The target is an antibiotic biosynthesis monooxygenase from Gammaproteobacteria, with the sequence: MFIVTVVFEIKPEKLQNFMTEMLLQADNSLLLEPDCHQFDVCQETDEPNRVFLYEVYSNEPAFQVHLASEHFATFSAHTHEWINEKTVNTWLRS

The starting antibody Fv, with its heavy chain (HC) and light chain (LC) each numbered sequentially, is: VH: QVQLQESGAEVMKPGASVKISCKATGYIFKAYYIEWMKQRPGGGLEYIGEIQIRTGTTYYNEKFKGKATFTADTSSNTAYMQLSSLTSEDSAVYYCARLSGLKDYWGQGTTLTVSS VL: DIELTQSPATLSVTPGDSVSLSCRASQSVSDFLHWYQQKSHEPPRLLIKYASTLASGIPSRFSGSGSGTDFTLSINSVETEDFGMYFCGQLYSISKTFGGGTKLEIK

The two are predicted to dock like this:
Amino acid sequence: MFIVTVVFEIKPEKLQNFMTEMLLQADNSLLLEPDCHQFDVCQETDEPNRVFLYEVYSNEPAFQVHLASEHFATFSAHTHEWINEKTVNTWLRS
Amino acid sequence: QVQLQESGAEVMKPGASVKISCKATGYIFKAYYIEWMKQRPGGGLEYIGEIQIRTGTTYYNEKFKGKATFTADTSSNTAYMQLSSLTSEDSAVYYCARLSGLKDYWGQGTTLTVSS
Amino acid sequence: DIELTQSPATLSVTPGDSVSLSCRASQSVSDFLHWYQQKSHEPPRLLIKYASTLASGIPSRFSGSGSGTDFTLSINSVETEDFGMYFCGQLYSISKTFGGGTKLEIK
Repeated sequence: MFIVTVVFEIKPEKLQNFMTEMLLQADNSLLLEPDCHQFDVCQETDEPNRVFLYEVYSNEPAFQVHLASEHFATFSAHTHEWINEKTVNTWLRS
Repeated sequence: QVQLQESGAEVMKPGASVKISCKATGYIFKAYYIEWMKQRPGGGLEYIGEIQIRTGTTYYNEKFKGKATFTADTSSNTAYMQLSSLTSEDSAVYYCARLSGLKDYWGQGTTLTVSS
Repeated sequence: DIELTQSPATLSVTPGDSVSLSCRASQSVSDFLHWYQQKSHEPPRLLIKYASTLASGIPSRFSGSGSGTDFTLSINSVETEDFGMYFCGQLYSISKTFGGGTKLEIK
């Protein structure tokens, strides 16, 4: 399994808007991508503007399919102005 | 294949309201947004706004707040735009669309004529 | 709102000519700029996505370039089916906007 983690730093005044879009994107990945197996959206307990994603794909090509999807393009277009920072890491599940 | 089918042309009097429908087929309706555009004869496209089908969340361009209202019916896969307090400035072709910047799908357009 | 200014308003050309259409944004839209073709009584058709990527089914005589604020649509060797209106549109902002259009017409 190919694991992707993402940490966002979101502008406080846009947090609710971002969460609406992020949850739609998570649901779409699970619904529309056969090789997306898990997509968790989490907020840091003491800093809710820090949003953490835990994503599970069959392999790296499956993650590339996710990055090329219409629903990811829509998410990016709607949210890019609200993001202060985005950090992406990839992992192999042992 | 993805299709967006709009309701037929409308002729209305000033002060009336009209409801334009947009029936979606060929995809999972609630996974996407429906966007609405206005185009006057010989003119460019104006973005009215959008509805996120899954949640019913709407965004309206400031110019159209109070003019346009978006709703959707997930049981019939149909989005709606109501235009209120019609004037001659509302005479145009109205499009529904599913826009992503990767693949775009447009309805055929609904011609609205507002005349006394 | 981000204003898109297209120029020229009209291009009169003979089939076989090569042309370029300009779109300028009032502020950066990164590469979230798309080009559309519209023929009379038809909805717009996506030609170029993300400034430079050819949309599916679009002939290779169409190409796009630019980023930020200045964008160009090019048509190499215009064919008779290419006459019509061309719009740029930005999907960078939630408040999407379109240019006023360039009419491509036969000379």

All structures and changes in binding described here come from computational assessment of predicted interfaces, and none is measured.

The first trial makes the substitutions HC E50D in CDR-H2 and HC S100T and K103I in CDR-H3. In the starting design, HC S100 rests against target E70, while HC E50 and K103 only graze target H78 and E70, respectively. The variant scores far below the parent sequence, meaning the best design so far. It cannot be placed reliably on the target, so contacts do not explain the loss.

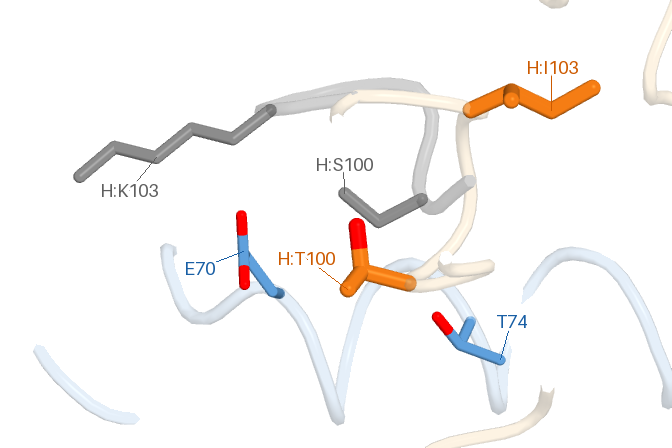
HC S100T and K103I overlaid on the parent pose near target E70 and T74, with old side chains gray, new ones orange and target residues blue. Only one of the repeated predictions is pictured each time, with dashes for its possible hydrogen bonds; the description keeps to bonds found in a majority of the models.

The second trial combines HC A31I in CDR-H1 with HC E50R and S100P. The backbone of HC A31 hydrogen-bonds to target N28, and the other two positions lie by target H78 and E70. Predicted affinity decreases sharply, and no dependable binding geometry emerges. Added bulk, a reversed charge or a proline-constrained loop could each be responsible.

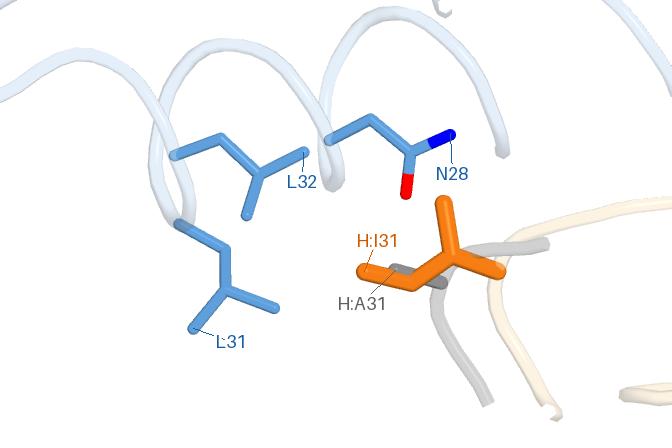
HC A31I with target N28, L31 and L32.

The third trial introduces HC I53P in CDR-H2, LC F32Y in CDR-L1 and LC L91R in CDR-L3. HC I53 has no persistent contact, while LC F32 and L91 merely brush target H80 and A77, respectively. The combination is computed to be strongly favorable and becomes the parent sequence. LC Y32 now packs against target A77 and H80, whereas HC P53 and LC R91 engage the target no more than their predecessors. The tyrosine's fuller fit against this helix is the most visible explanation, although the other substitutions could help by shaping their loops.

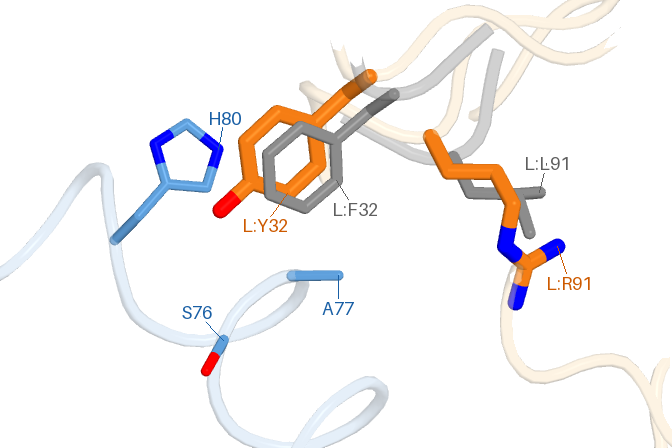
LC F32Y and L91R with target S76, A77 and H80.

In the fourth trial, HC R54V and Y59K in CDR-H2 accompany LC R91F. In the parent sequence, HC R54 forms a salt bridge with target D27, HC Y59 hydrogen-bonds to target E21, and LC R91 grazes target A77. A large decrease in predicted affinity follows. HC V54 only skims target L24, HC K59 lies loosely by target E21, H78 and W82, and LC F91 makes no lasting contact. HC S100 also loses its hold on target E70, so weaker pairing with the target's carboxylates is a plausible cause.

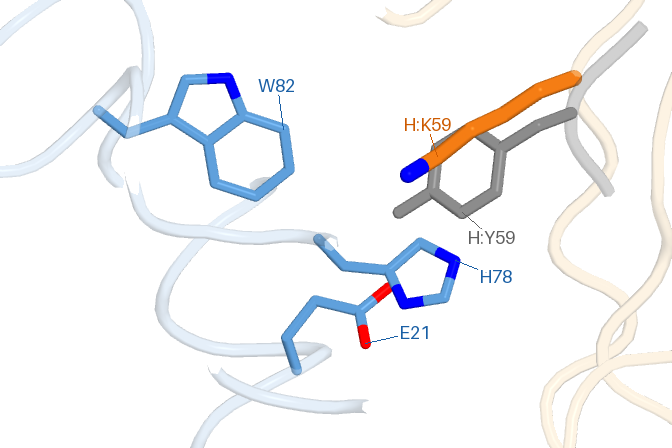
HC Y59K with target E21, H78 and W82.

The fifth trial tests HC Y33L in CDR-H1 with HC R98N and Y105T in CDR-H3. HC Y33 hydrogen-bonds to target E21 and lies against T74 and H78 of the target; HC R98 forms a salt bridge with target E70, which HC Y105 scarcely reaches. The set is computed to be highly unfavorable and yields no reliable pose. Leucine lacks the hydroxyl and asparagine the charge that the original interactions use, which may account for the result.

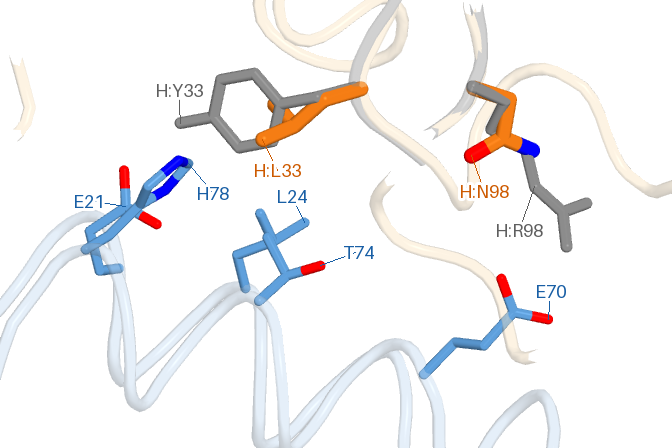
HC Y33L and R98N overlaid on the parent pose, with target E21, L24, E70, T74 and H78.

HC Y32F in CDR-H1, T57I in CDR-H2 and K103N make up the sixth trial. HC Y32 sits against target L32, HC T57 lightly contacts target T20 and E21, and HC K103 lies along target E70. This variant scores far below the parent sequence. HC F32 keeps target L32 and adds E70 and H71, HC I57 meets target T20, and HC N103 hydrogen-bonds to target E70 while HC S100 ceases to. Losing that serine bond and a positive charge beside the glutamate may outweigh the added packing.

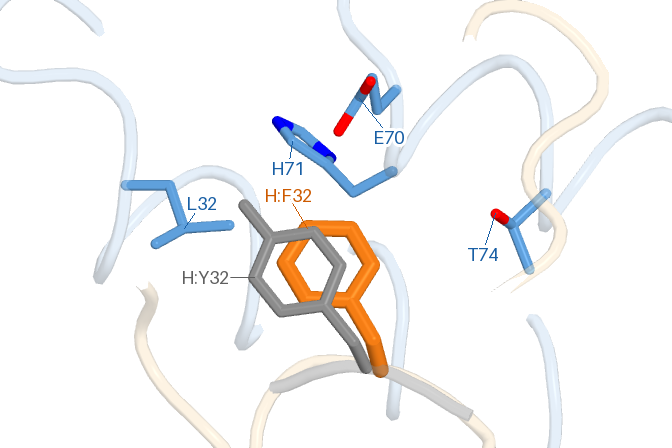
HC Y32F with target L32, E70, H71 and T74.

The seventh trial repeats HC K103N alongside LC S30E and the reversion LC Y32F, both in CDR-L1. HC K103 contacts target E70, LC S30 has no regular partner, and LC Y32 covers target A77 and H80. Predicted affinity decreases. HC N103 again hydrogen-bonds to target E70, LC E30 stays unengaged, and LC F32 retains target H80 but loses A77. This fits a useful role for the tyrosine hydroxyl, though both other substitutions also make the binder more negative opposite an acidic site.

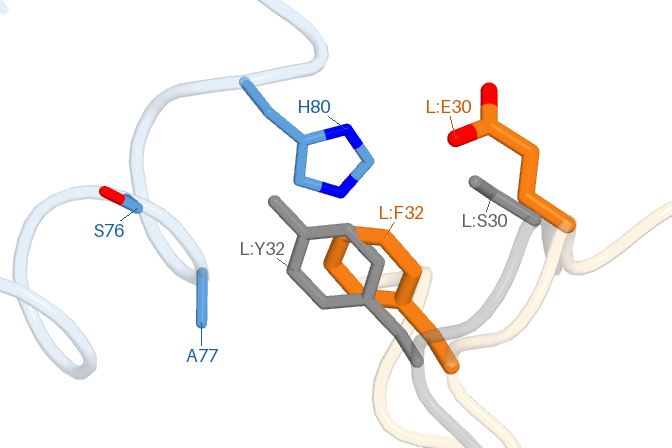
LC Y32F and S30E with target S76, A77 and H80.

The eighth trial brings together HC A31Y, HC L102R in CDR-H3 and LC Y32G. HC A31 bonds through its backbone to target N28, HC L102 packs against target E70 and A73, and LC Y32 against target A77 and H80. The result is computed to be very unfavorable, with no trustworthy placement of the binder. Crowding by the larger HC side chains and removal of the LC ring are both possible causes.

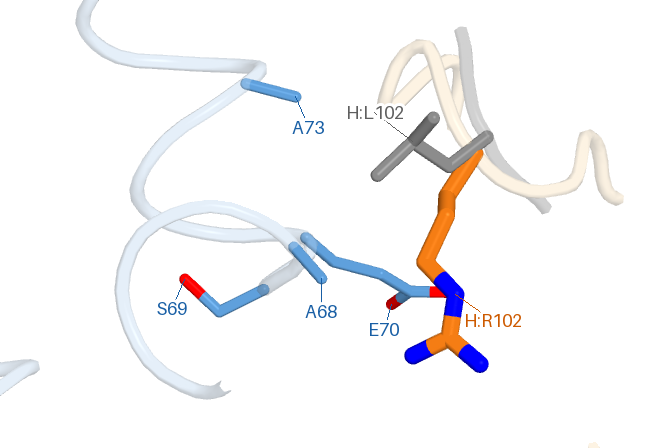
HC L102R with target A68, S69, E70 and A73.

In the ninth trial, HC I28V in CDR-H1 joins HC T57I and K103N. HC I28 makes a hydrophobic contact with target L31, HC T57 skims target T20 and E21, and HC K103 rests on target E70. Predicted affinity decreases steeply. The shorter HC V28 meets target L32 instead, HC I57 and N103 again engage target T20 and E70, and LC I94 leaves target H78. Because the sixth trial shares HC T57I and K103N and fares similarly, suspicion falls on that pair, although neither is tested alone.

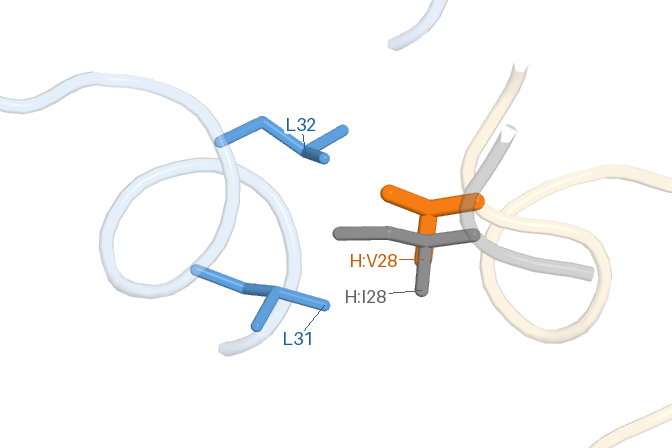
HC I28V with target L31 and L32.

The tenth trial makes HC A31T, HC S100N and, in CDR-L3, LC Y92K. HC S100 hydrogen-bonds to target E70, while the backbones of HC A31 and LC Y92 bond to target N28 and H80, the tyrosine also leaning on that histidine. The design scores far below the parent sequence. Both backbone bonds survive, with HC T31 reaching target L32 and LC K92 target E81. HC N100, however, shifts to target T74 and A77, and HC K103 and LC Y32 lose target E70 and A77, respectively. The larger asparagine may displace CDR-H3 from the glutamate.

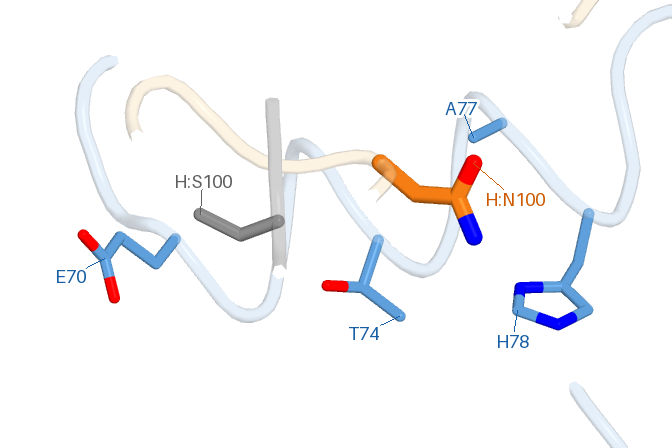
HC S100N with target E70, T74, A77 and H78.

The eleventh trial combines HC Q52V in CDR-H2 with HC R98V and LC Y92N. The original residues respectively lie against target L24, pair with target E70 and hold target H80. These substitutions are computed to be strongly unfavorable, and the binding mode is left uncertain. As in the fifth trial, removing the HC R98 salt bridge is a likely contributor.

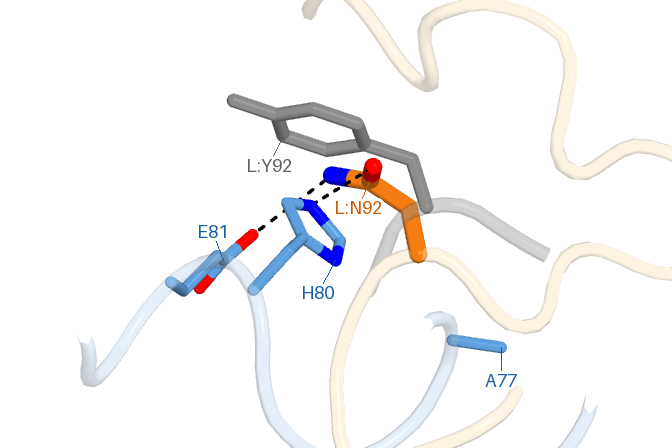
LC Y92N with target A77, H80 and E81.

The twelfth trial introduces HC A31S, HC Y59A and, in CDR-L3, LC S93Y. HC A31 and Y59 hydrogen-bond to target N28 and E21, respectively, and LC S93 just reaches target E81. Predicted affinity is essentially unchanged, and the parent sequence is retained. HC S31 adds a side-chain bond to target N28 and LC Y93 packs against target E81, while HC A59 falls out of contact. Either the gains offset the loss, or the HC Y59 bond contributes little.

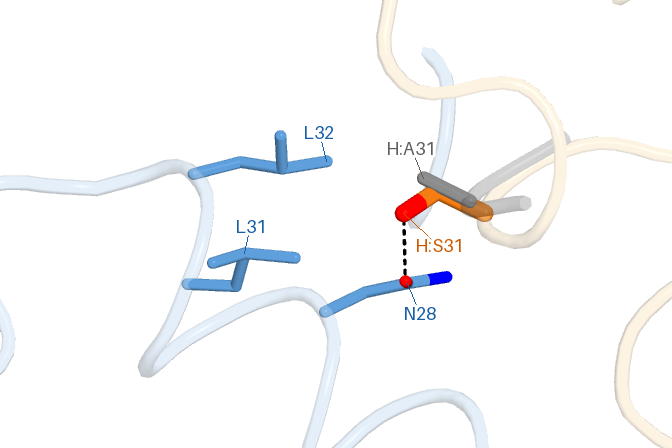
HC A31S with target N28, L31 and L32.

HC Y33D, HC Q52L and LC Y92K form the thirteenth trial. HC Y33 spans target E21, T74 and H78, HC Q52 contacts target L24, and LC Y92 contacts target H80. The variant scores far below the parent sequence and has no well-defined pose. An aspartate at HC position 33 would remove the aromatic packing and could repel target E21, though its effect is not isolated.

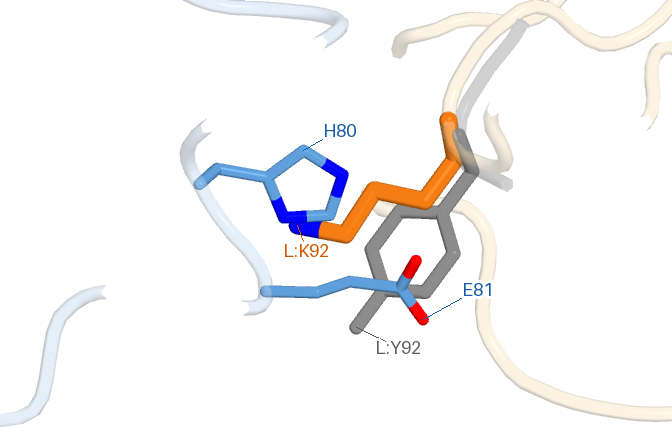
LC Y92K overlaid on the parent pose, with target H80 and E81.

The fourteenth trial tests HC Y59W, HC L102D and LC Y32G. HC Y59 bonds to target E21, HC L102 covers target E70 and A73, and LC Y32 covers target A77 and H80. Predicted affinity decreases greatly. HC W59 and LC G32 make no sustained contact, HC D102 hardly reaches target E70, and HC K103 no longer packs there. Lost packing and an acid placed near the glutamate offer a reasonable explanation.

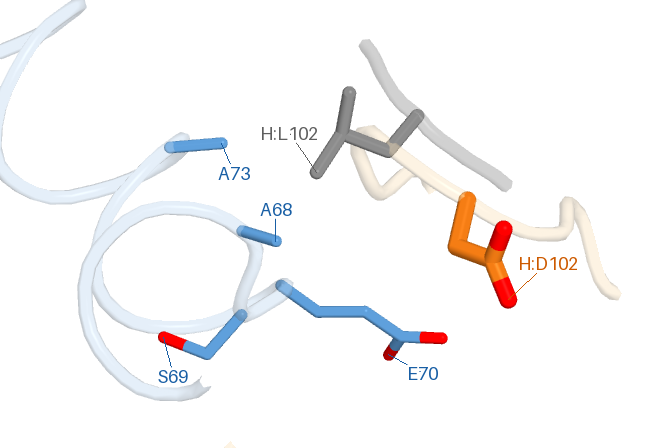
HC L102D with target A68, S69, E70 and A73.

In the fifteenth trial, HC R54L accompanies LC R91T and S93E. HC R54 pairs with target D27, whereas LC R91 and S93 only brush target A77 and E81. The combination is computed to be highly unfavorable. HC L54 disengages, LC T91 remains peripheral, and LC E93 puts a negative charge close to target E81; HC L102 and K103 also lose their packing against target E70. Trading an attraction for a repulsion probably contributes, although this trial, like the fourth, removes both arginines together.

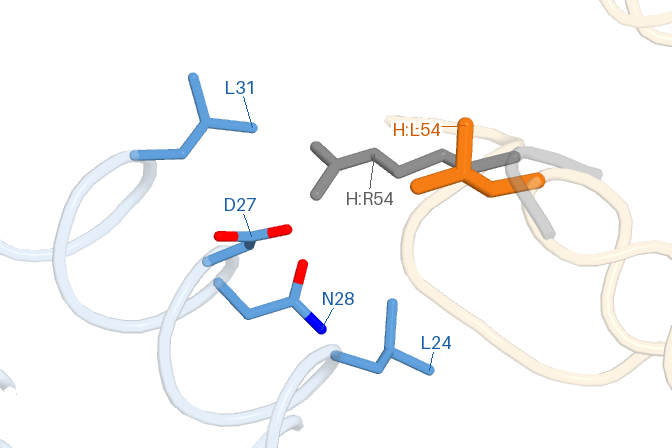
HC R54L with target L24, D27, N28 and L31.

The sixteenth trial replaces three tyrosines through HC Y32F, Y33R and Y59Q. The first rests on target L32 and the others hydrogen-bond to target E21, with HC Y33 also against target T74 and H78. The design scores far below the parent sequence, and no credible complex is obtained. Although arginine could in principle pair with target E21, the result suggests that charge may not replace the fit of the HC Y33 ring.

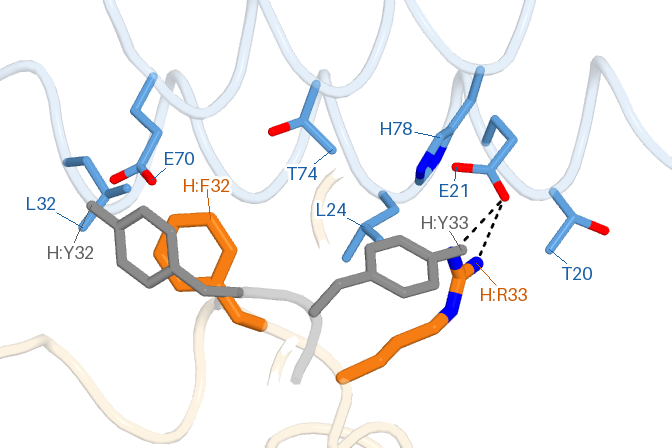
HC Y33R and Y32F with target T20, E21, L24, L32, E70, T74 and H78.

The seventeenth trial makes HC R98Q, HC L102F and LC Y92K. HC R98 forms its salt bridge with target E70, HC L102 lies against target E70 and A73, and LC Y92 holds target H80. There is a large decrease in predicted affinity. HC F102 spreads over target A68, S69 and E70, bonding to the last through its backbone, and LC K92 keeps target H80. HC Q98, however, loses contact, and HC K103 slips off target E70, suggesting that extra packing cannot replace the charge pairing.

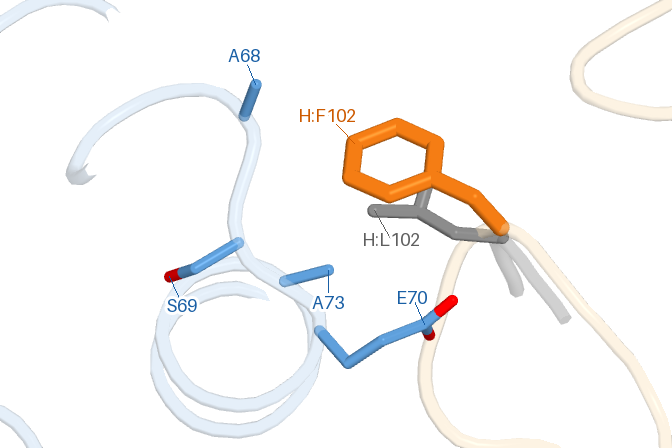
HC L102F with target A68, S69, E70 and A73.

The eighteenth trial combines HC Y32F with LC Y92N and I94V in CDR-L3. HC Y32 contacts target L32, LC Y92 holds target H80 through packing and a backbone bond, and LC I94 rests on target H78. Predicted affinity increases, and the variant becomes the parent sequence. HC F32 keeps target L32, LC N92 hydrogen-bonds to target H80 and E81, and LC V94 packs against target H78 and W82. LC S93 also gains a main-chain bond with the backbone of target A77, so the smaller side chains may let CDR-L3 settle closer. The earlier losses involving HC Y32F or LC Y92N therefore probably reflect their accompanying substitutions.

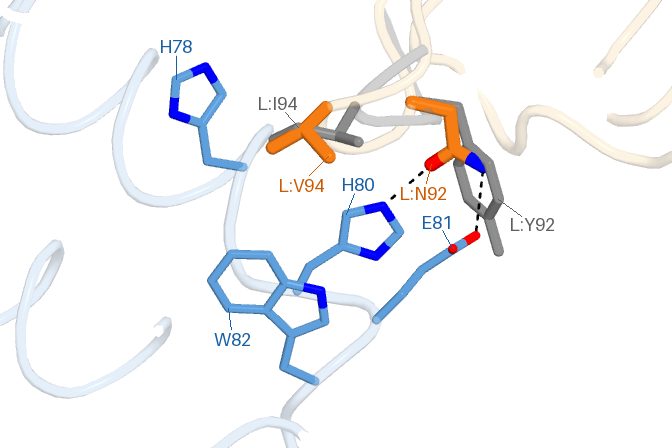
LC Y92N and I94V with target H78, H80, E81 and W82.

This variant is the best overall, carrying HC Y32F and I53P with LC F32Y, L91R, Y92N and I94V. It scores far above the starting design, and its interface is predicted with confidence. Its sequence is: VH: QVQLQESGAEVMKPGASVKISCKATGYIFKAFYIEWMKQRPGGGLEYIGEIQPRTGTTYYNEKFKGKATFTADTSSNTAYMQLSSLTSEDSAVYYCARLSGLKDYWGQGTTLTVSS VL: DIELTQSPATLSVTPGDSVSLSCRASQSVSDYLHWYQQKSHEPPRLLIKYASTLASGIPSRFSGSGSGTDFTLSINSVETEDFGMYFCGQRNSVSKTFGGGTKLEIK

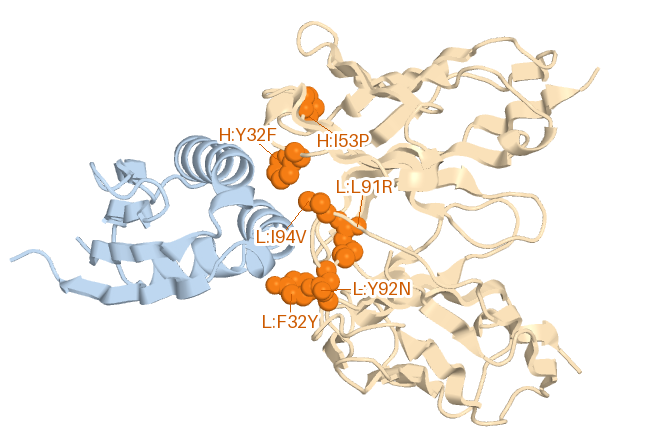
The whole final complex, with the target pale blue, the binder pale orange and side chains that differ from the start as orange spheres.

The predictions favor a binder that meets this helical, acidic surface with positive charges and hydrogen-bond donors. HC R54 pairs with target D27, and HC R98 with target E70, supported by a small serine at HC 100, leucine at HC 102 and lysine at HC 103. Tyrosine suits HC 33, where it bonds to target E21 and packs against target H78, and LC 32, where it covers target A77 and H80. Hydrophobic HC I28 and F32 meet the patch formed by target L31 and L32, while HC Q52 covers target L24 and the backbone of HC A31 bonds to target N28. In CDR-L3, the preference is for a compact polar residue at LC 92, facing target H80 and E81, and a small hydrophobic one at LC 94, facing target H78 and W82.

Because the substitutions come in groups, these individual preferences remain inferences. Taken together, the predictions disfavor removing either salt bridge, stripping the ring from HC 33 or LC 32, replacing HC S100, and placing acidic side chains near target E21, E70 or E81.